Mutating a nanobody against a lactococcin 972 family bacteriocin

The target is a lactococcin 972 family bacteriocin from Bacillaceae, or possibly one domain of it: MIKKLALGVVASSMLLGFGVGDLGGASKAEAAVPVEASISPKNVSRTGSSTSVTKTLSWGGGTGSSYHVYYNDGKYAAIDDRYSSYRTTNTSSYSISSSTTSKTWNDFLRVTGSKVATDSGTIKLSR

The starting binder is a nanobody of 113 residues: QVQLQESGGGLVQPGGSLRLSCAASGTGSLSFAVGWYRQAPGKERELVASIVLERITNYAESVEGRFTISRDNVKNTLYLQMNSLKPEDTAMYYCRDLVDKSWGQGTQVTVSS

Folding the sequences together gives this model.
């Protein structure tokens, strides 16, 4: 994650040669990477009347090393805390009643560092 | 801290519709994550619907297809459109800001003939 954020993104206000514009000479401008956030796996499909789903939540970038992480698993705010690390995992349980053939929950990740990044995904459970 | 005020509850016949509103007031605005809960007599408070960033929605199994959550950020108001109401939807309905965890005072919905 950090290597991609640090190396693959030229996110500053366009390095057009108006100041520190060139890739070869602008290591500080290249370090101005936006905050990124991801959920993995993003979309999960399971069969049964209940399931337990583990997702990896990853983030990074920006100008700081402390992040507020909000993760809603489609039912609860499962994570709402500050981190100095760059990832965590969450495991949530999902179930459907005998009268339901399938249901989808929509999960959501918001990470606030120097900027805000979000990601979203799904959990589907079918009989 | 945001203060939440629900309105729109009342008595309605089975099959009817109601629209609940939740206005935020005081010094705060509704956060990016808000929802509706309900509590029937003798039962625990349950999530009915939630909306995140105006578009990511989740519904309780019992209301899916009948209820619709929405919000208006200009009016700083959260809504719950409740269609095809059933007696089992009778409950006190609460607005909640899911980030700062504040609750409204509730509005009663009663579905009976």

The site lies across target strands and neighboring loops. The nanobody's CDR1 and CDR2 loops meet a patch formed by target Tyr70, Phe108 and Arg110, and CDR2 continues along target Asn106 and Lys103. Framework residues reach target Lys75, Ser97, Thr100 and Lys103. Numbering runs sequentially along each chain and follows no antibody scheme.

All structures and outcomes here come from computation, not measurement. Each variant is built on and compared with the current lead, the best design so far.

Q: What happens with serine in place of Ala33 in CDR1 and isoleucine in place of Val52 in CDR2?

A: Predicted affinity decreases sharply, and the starting design remains the current lead. Ala33 rests against target Tyr70 and Val52 against target Phe108, but the variant cannot be placed reliably on the target. Added polarity or bulk beside these rings may be responsible, though this pair cannot show which mutation matters.

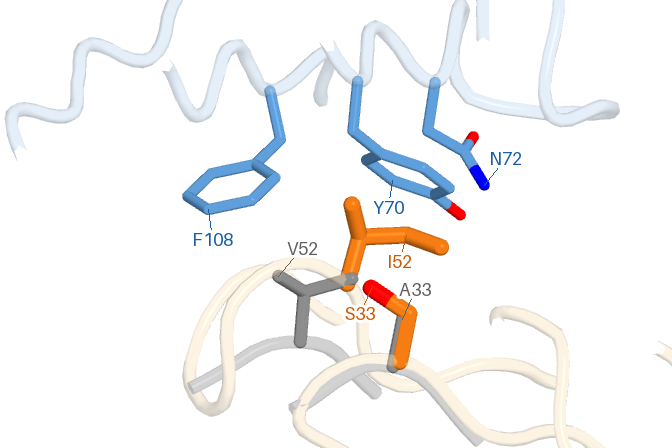
Ser33 and Ile52 overlaid on the earlier pose near target Tyr70, Asn72 and Phe108, with old side chains gray, new ones orange and target residues blue. Throughout, dashed lines are the polar contacts of just the one model drawn; the text goes by what most predictions agree on, which may be fewer bonds.

Q: How does asparagine in place of Tyr59, in CDR2, fare?

A: It scores below the current lead and is dropped. Both residues hydrogen bond to target Lys103 through their backbone, so the contacts do not explain the loss.

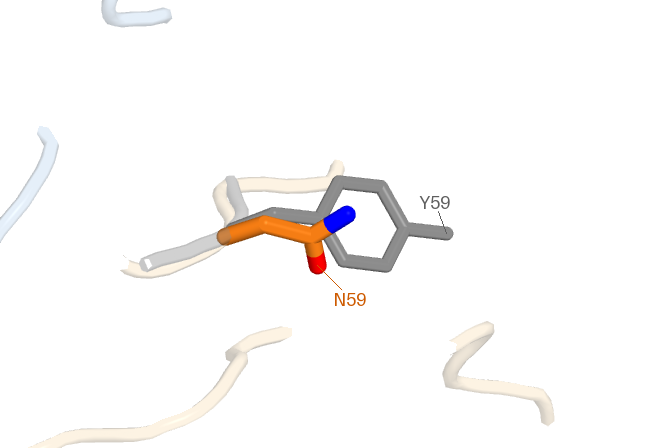
Asparagine in place of Tyr59, with no target residue close enough to draw.

Q: What does glutamate in place of Asp100, in CDR3, do?

A: It is predicted to be neutral, and Asp100 stays. The mutation lengthens the side chain while preserving its charge, and neither residue makes lasting contact with the target.

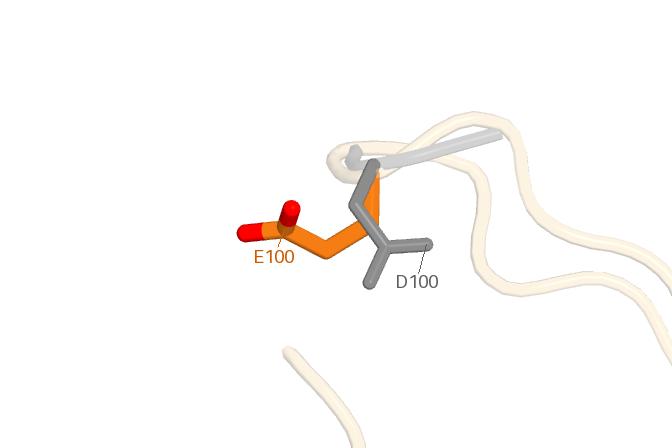
Glutamate in place of Asp100, with no target residue within drawing range.

Q: What follows from glutamate in place of Phe32 in CDR1, with tryptophan in place of Val99 in CDR3?

A: The modelled interface deteriorates, so neither is kept. Phe32 lies against target Tyr70, Phe108 and Arg110, whereas Glu32 finds no stable partner. Val99 only grazes target Tyr70 and Asp80, but Trp99 takes over the patch that Phe32 covered. Meanwhile, Ala33 loses target Tyr70 and Ile56 loses target Phe108. A ring supplied from CDR3 seems an incomplete substitute for the original arrangement.

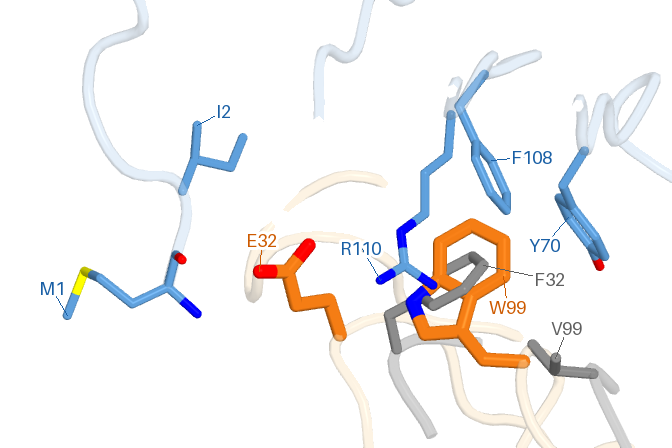
Glu32 and Trp99 replacing phenylalanine and valine, with target residues including Tyr70, Phe108 and Arg110.

Q: What about glutamate in place of Leu53 and lysine in place of Arg55, both in CDR2?

A: Predicted affinity increases greatly, and this variant becomes the current lead. Glu53 retains leucine's packing against target Phe108 and adds a salt bridge to target Arg110. Position 55 has no persistent target contact with either side chain. Negative charge near the target arginine is the likelier explanation, although the mutations are not tested separately.

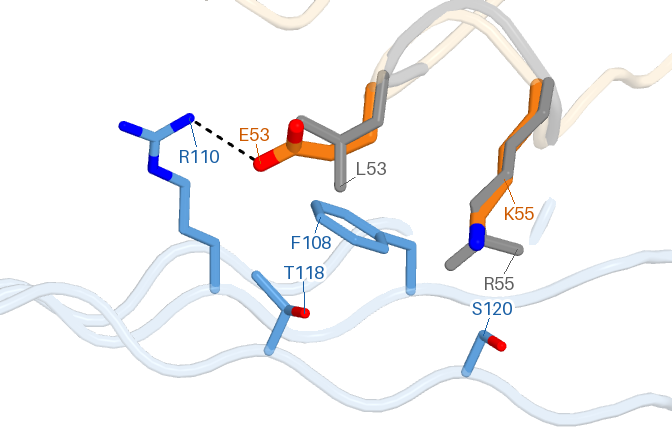
Glu53 and Lys55 replacing leucine and arginine, with target Phe108, Arg110, Thr118 and Ser120.

Q: How does the design respond to glutamate in place of Tyr59 in CDR2 and valine in place of Leu98 in CDR3?

A: The pair is predicted to be strongly deleterious and is discarded. Glu59 preserves the backbone hydrogen bond to target Lys103. Leu98 brushes target Tyr70 and Asn72, while Val98 brushes only the tyrosine. These small differences hardly explain the result, but both variants lacking Tyr59 lose ground, so its ring may help support the nanobody's own structure.

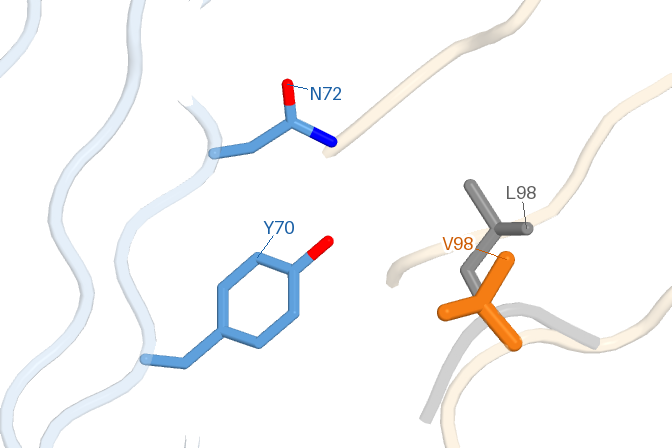
Valine in place of Leu98, with target Tyr70 and Asn72.

Q: What is the effect of glutamine in place of Asn58 in CDR2, plus leucine in place of Val99 in CDR3?

A: This variant scores far below the current lead, which stands. Asn58 fits against target Gly74 and Asn106 and hydrogen bonds to the latter's backbone. The longer Gln58 keeps that bond and the glycine contact, but its packing shifts from target Asn106 to Trp105. Leu99 gives up valine's faint contact with target Asp80. A poorer fit at position 58 is plausible, though either mutation could contribute.

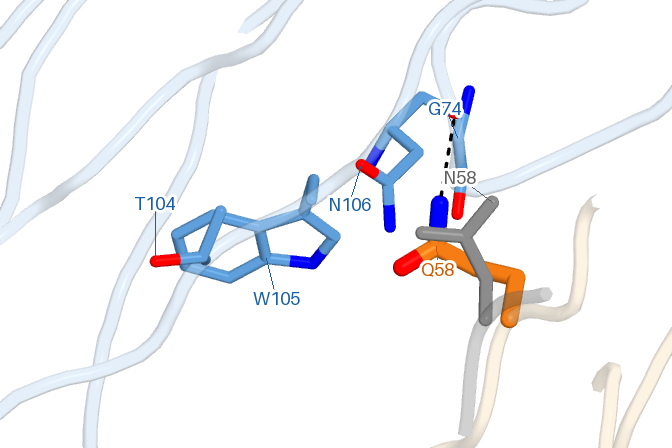
Glutamine in place of Asn58, with target Gly74, Thr104, Trp105 and Asn106.

Q: What does isoleucine in place of Val52, in CDR2, do alone?

A: The modelled interface improves, and Ile52 joins the current lead. Larger by a carbon, it still meets target Phe108 and also reaches target Asn72, probably filling spare room. This points to Ser33 as the likely problem in the first variant, although positions 53 and 55 have since changed.

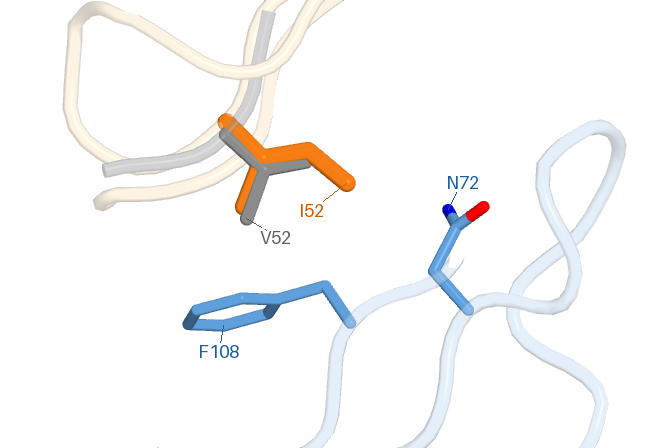
Isoleucine in place of Val52, with target Asn72 and Phe108.

Q: What comes of methionine in place of Ala33 in CDR1 and lysine in place of Glu53 in CDR2?

A: Predicted affinity decreases steeply, and both are rejected. In the current lead, Ala33 touches target Tyr70 while Glu53 engages target Phe108 and Arg110. The variant has no dependable binding pose. Lysine may repel the target arginine, and methionine may crowd the target tyrosine.

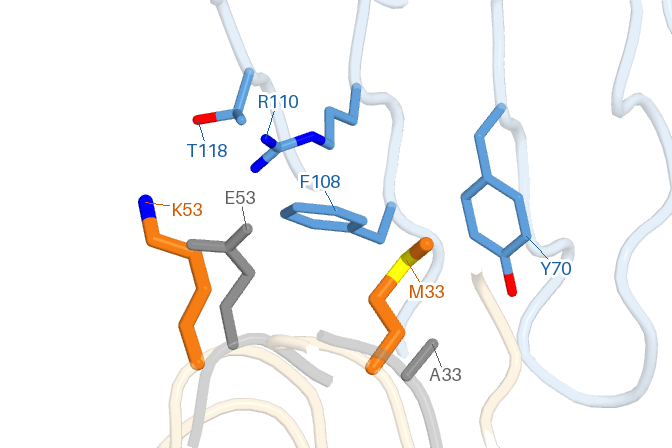
Met33 and Lys53 replacing alanine and glutamate, with target Tyr70, Phe108, Arg110 and Thr118.

Q: How does leucine in place of Ala33, in CDR1, compare?

A: It scores far below the current lead, so alanine stays. Leu33 still contacts target Tyr70, but framework Leu47 parts from target Lys75, and the current lead's salt bridge from Lys101 to target Asp80 disappears. The extra bulk may shift the whole nanobody, consistent with the poor showing of the serine and methionine variants.

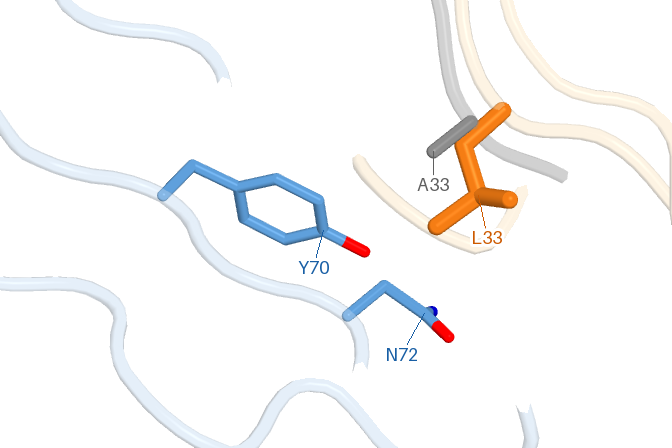
Leucine in place of Ala33, with target Tyr70 and Asn72.

Q: What happens with lysine in place of Asn58 in CDR2 and valine in place of Lys101 in CDR3?

A: The combination is predicted to be highly deleterious and is set aside. It removes both the asparagine that fits against target Gly74 and Asn106 and the lysine that pairs with target Asp80. No trustworthy pose emerges, and the two effects cannot be separated.

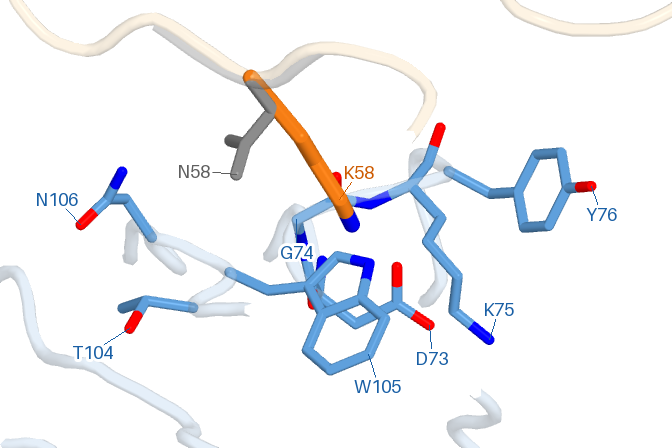
Lysine in place of Asn58, overlaid on the earlier pose, with target residues including Gly74, Lys75, Trp105 and Asn106.

Q: What about tryptophan in place of Phe32, in CDR1?

A: Predicted affinity is about unchanged, and Phe32 is retained. Tryptophan covers the same target residues, Tyr70, Phe108 and Arg110, though Ala33 loses its contact with the tyrosine. The patch appears to accept either aromatic side chain.

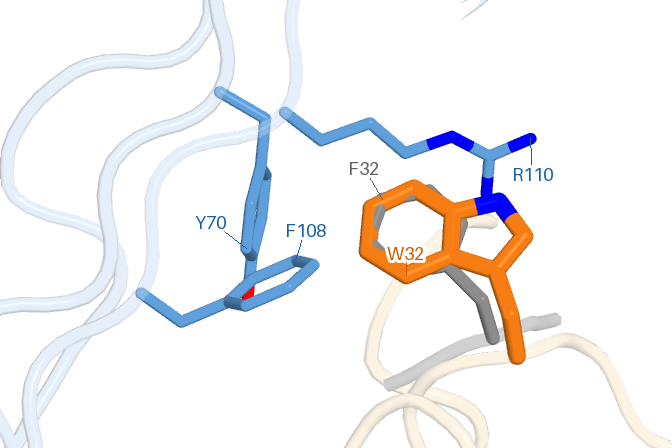
Tryptophan in place of Phe32, with target Tyr70, Phe108 and Arg110.

Q: And valine in place of Phe32?

A: The modelled interface deteriorates severely, and the current lead stands. Valine loses target Tyr70 and Phe108 and only skims target Arg110. Hydrophobic character alone seems insufficient: spanning this patch probably takes a broad, flat ring, which valine and the earlier glutamate both lack.

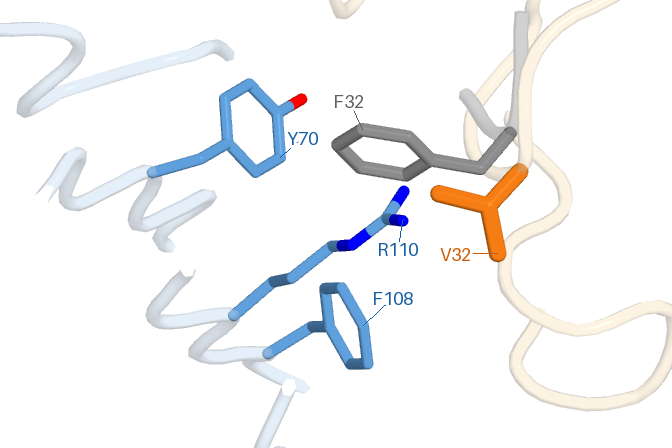
Valine in place of Phe32, with target Tyr70, Phe108 and Arg110.

Q: How does valine in place of Asn58, in CDR2, fare?

A: Predicted affinity decreases greatly, so Asn58 stays. The variant cannot be positioned with confidence, and valine's side chain cannot make the hydrogen bond to the backbone of target Asn106. This single mutation shows that position 58 matters in its own right. Since the glutamine variant keeps the bond yet also does badly, length probably counts as well as polarity.

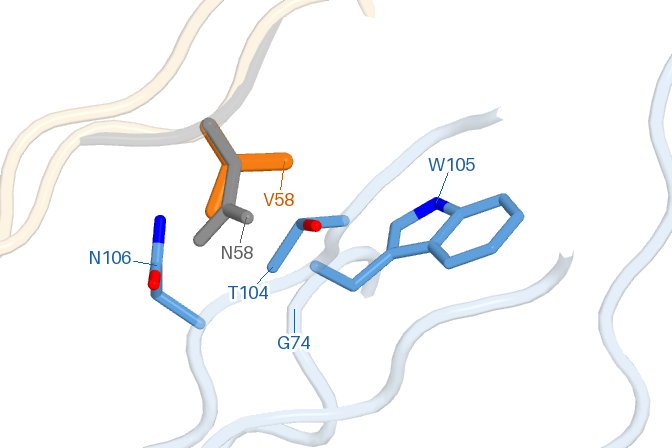
Valine in place of Asn58, overlaid on the earlier pose, with target Gly74, Thr104, Trp105 and Asn106.

Q: What does aspartate in place of Glu53, in CDR2, do?

A: It scores about level with the current lead and is not adopted. The shorter Asp53 stays against target Phe108 but lacks the salt bridge to target Arg110, and Ile56 loses target Phe108. That particular bridge therefore looks dispensable, perhaps because a nearby negative charge is enough.

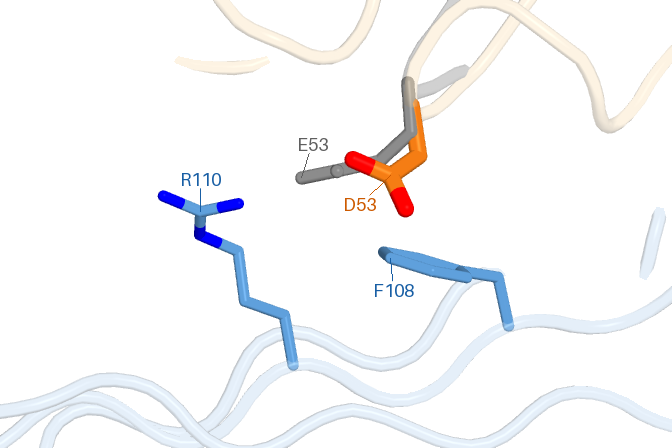
Aspartate in place of Glu53, with target Phe108 and Arg110.

Q: What follows from threonine in place of Ile52 in CDR2 and aspartate in place of Leu98 in CDR3?

A: The pair is predicted to be beneficial, and both enter the current lead. Thr52 keeps target Phe108 but gives up target Asn72. Where Leu98 only grazes target Tyr70, Asn72 and Ala77, Asp98 packs against the tyrosine and hydrogen bonds to it, a role that suits a carboxylate. CDR2 also rearranges: Glu54 takes over from Glu53 against target Phe108 and gains a salt bridge to target Arg110, while Ile56 moves from target Phe108 to Ser120. The new polar contacts may explain the gain, but neither mutation can be credited alone.

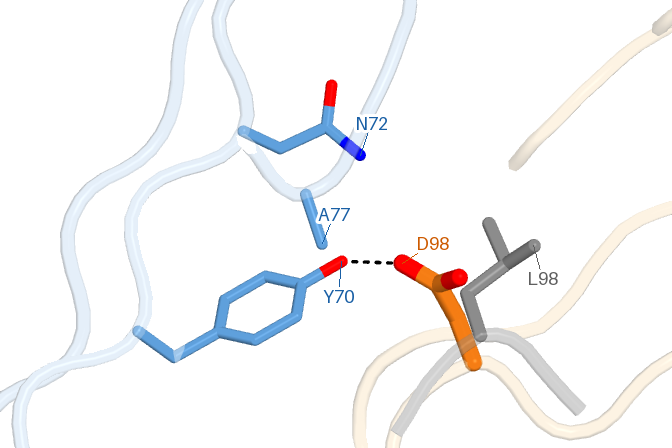
Aspartate in place of Leu98, with target Tyr70, Asn72 and Ala77.

The best design overall carries Thr52, Glu53, Lys55 and Asp98, scores far above the start and has a confidently predicted interface. Its sequence is: QVQLQESGGGLVQPGGSLRLSCAASGTGSLSFAVGWYRQAPGKERELVASITEEKITNYAESVEGRFTISRDNVKNTLYLQMNSLKPEDTAMYYCRDDVDKSWGQGTQVTVSS

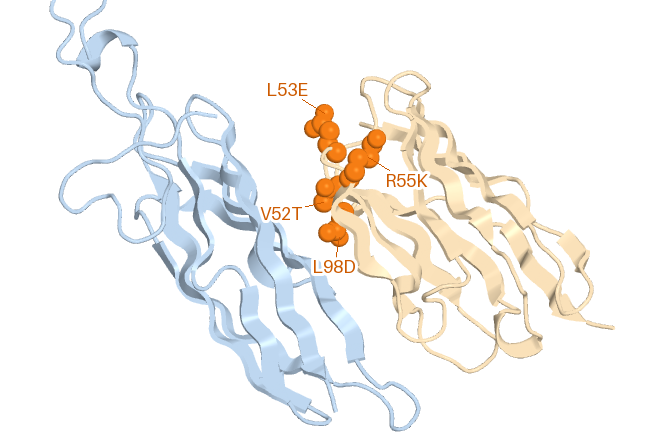
The final complex, with the target pale blue, the binder pale orange and side chains that differ from the start as orange spheres.

Against this target, the predictions favor an aromatic side chain at binder position 32, spanning target Tyr70, Phe108 and Arg110, with a small alanine beside it at 33. They favor asparagine at 58, against target Gly74 and Asn106, and keeping Tyr59. Acidic residues at 53 and 54 appear to suit target Arg110. Position 52 takes a compact branched side chain against target Phe108: isoleucine, or threonine when paired with an Asp98 that bonds to target Tyr70.

The modelled interface also rests on contacts not tested individually: Leu47 with target Lys75, the Thr57 backbone with target Asn106, Glu61 with target Ser97 and Thr100, Glu64 with target Lys103, and Lys101 with target Asp80. The predictions argue against removing the ring at 32, enlarging 33, replacing Asn58 or Tyr59 and, less certainly, placing a positive charge at 53.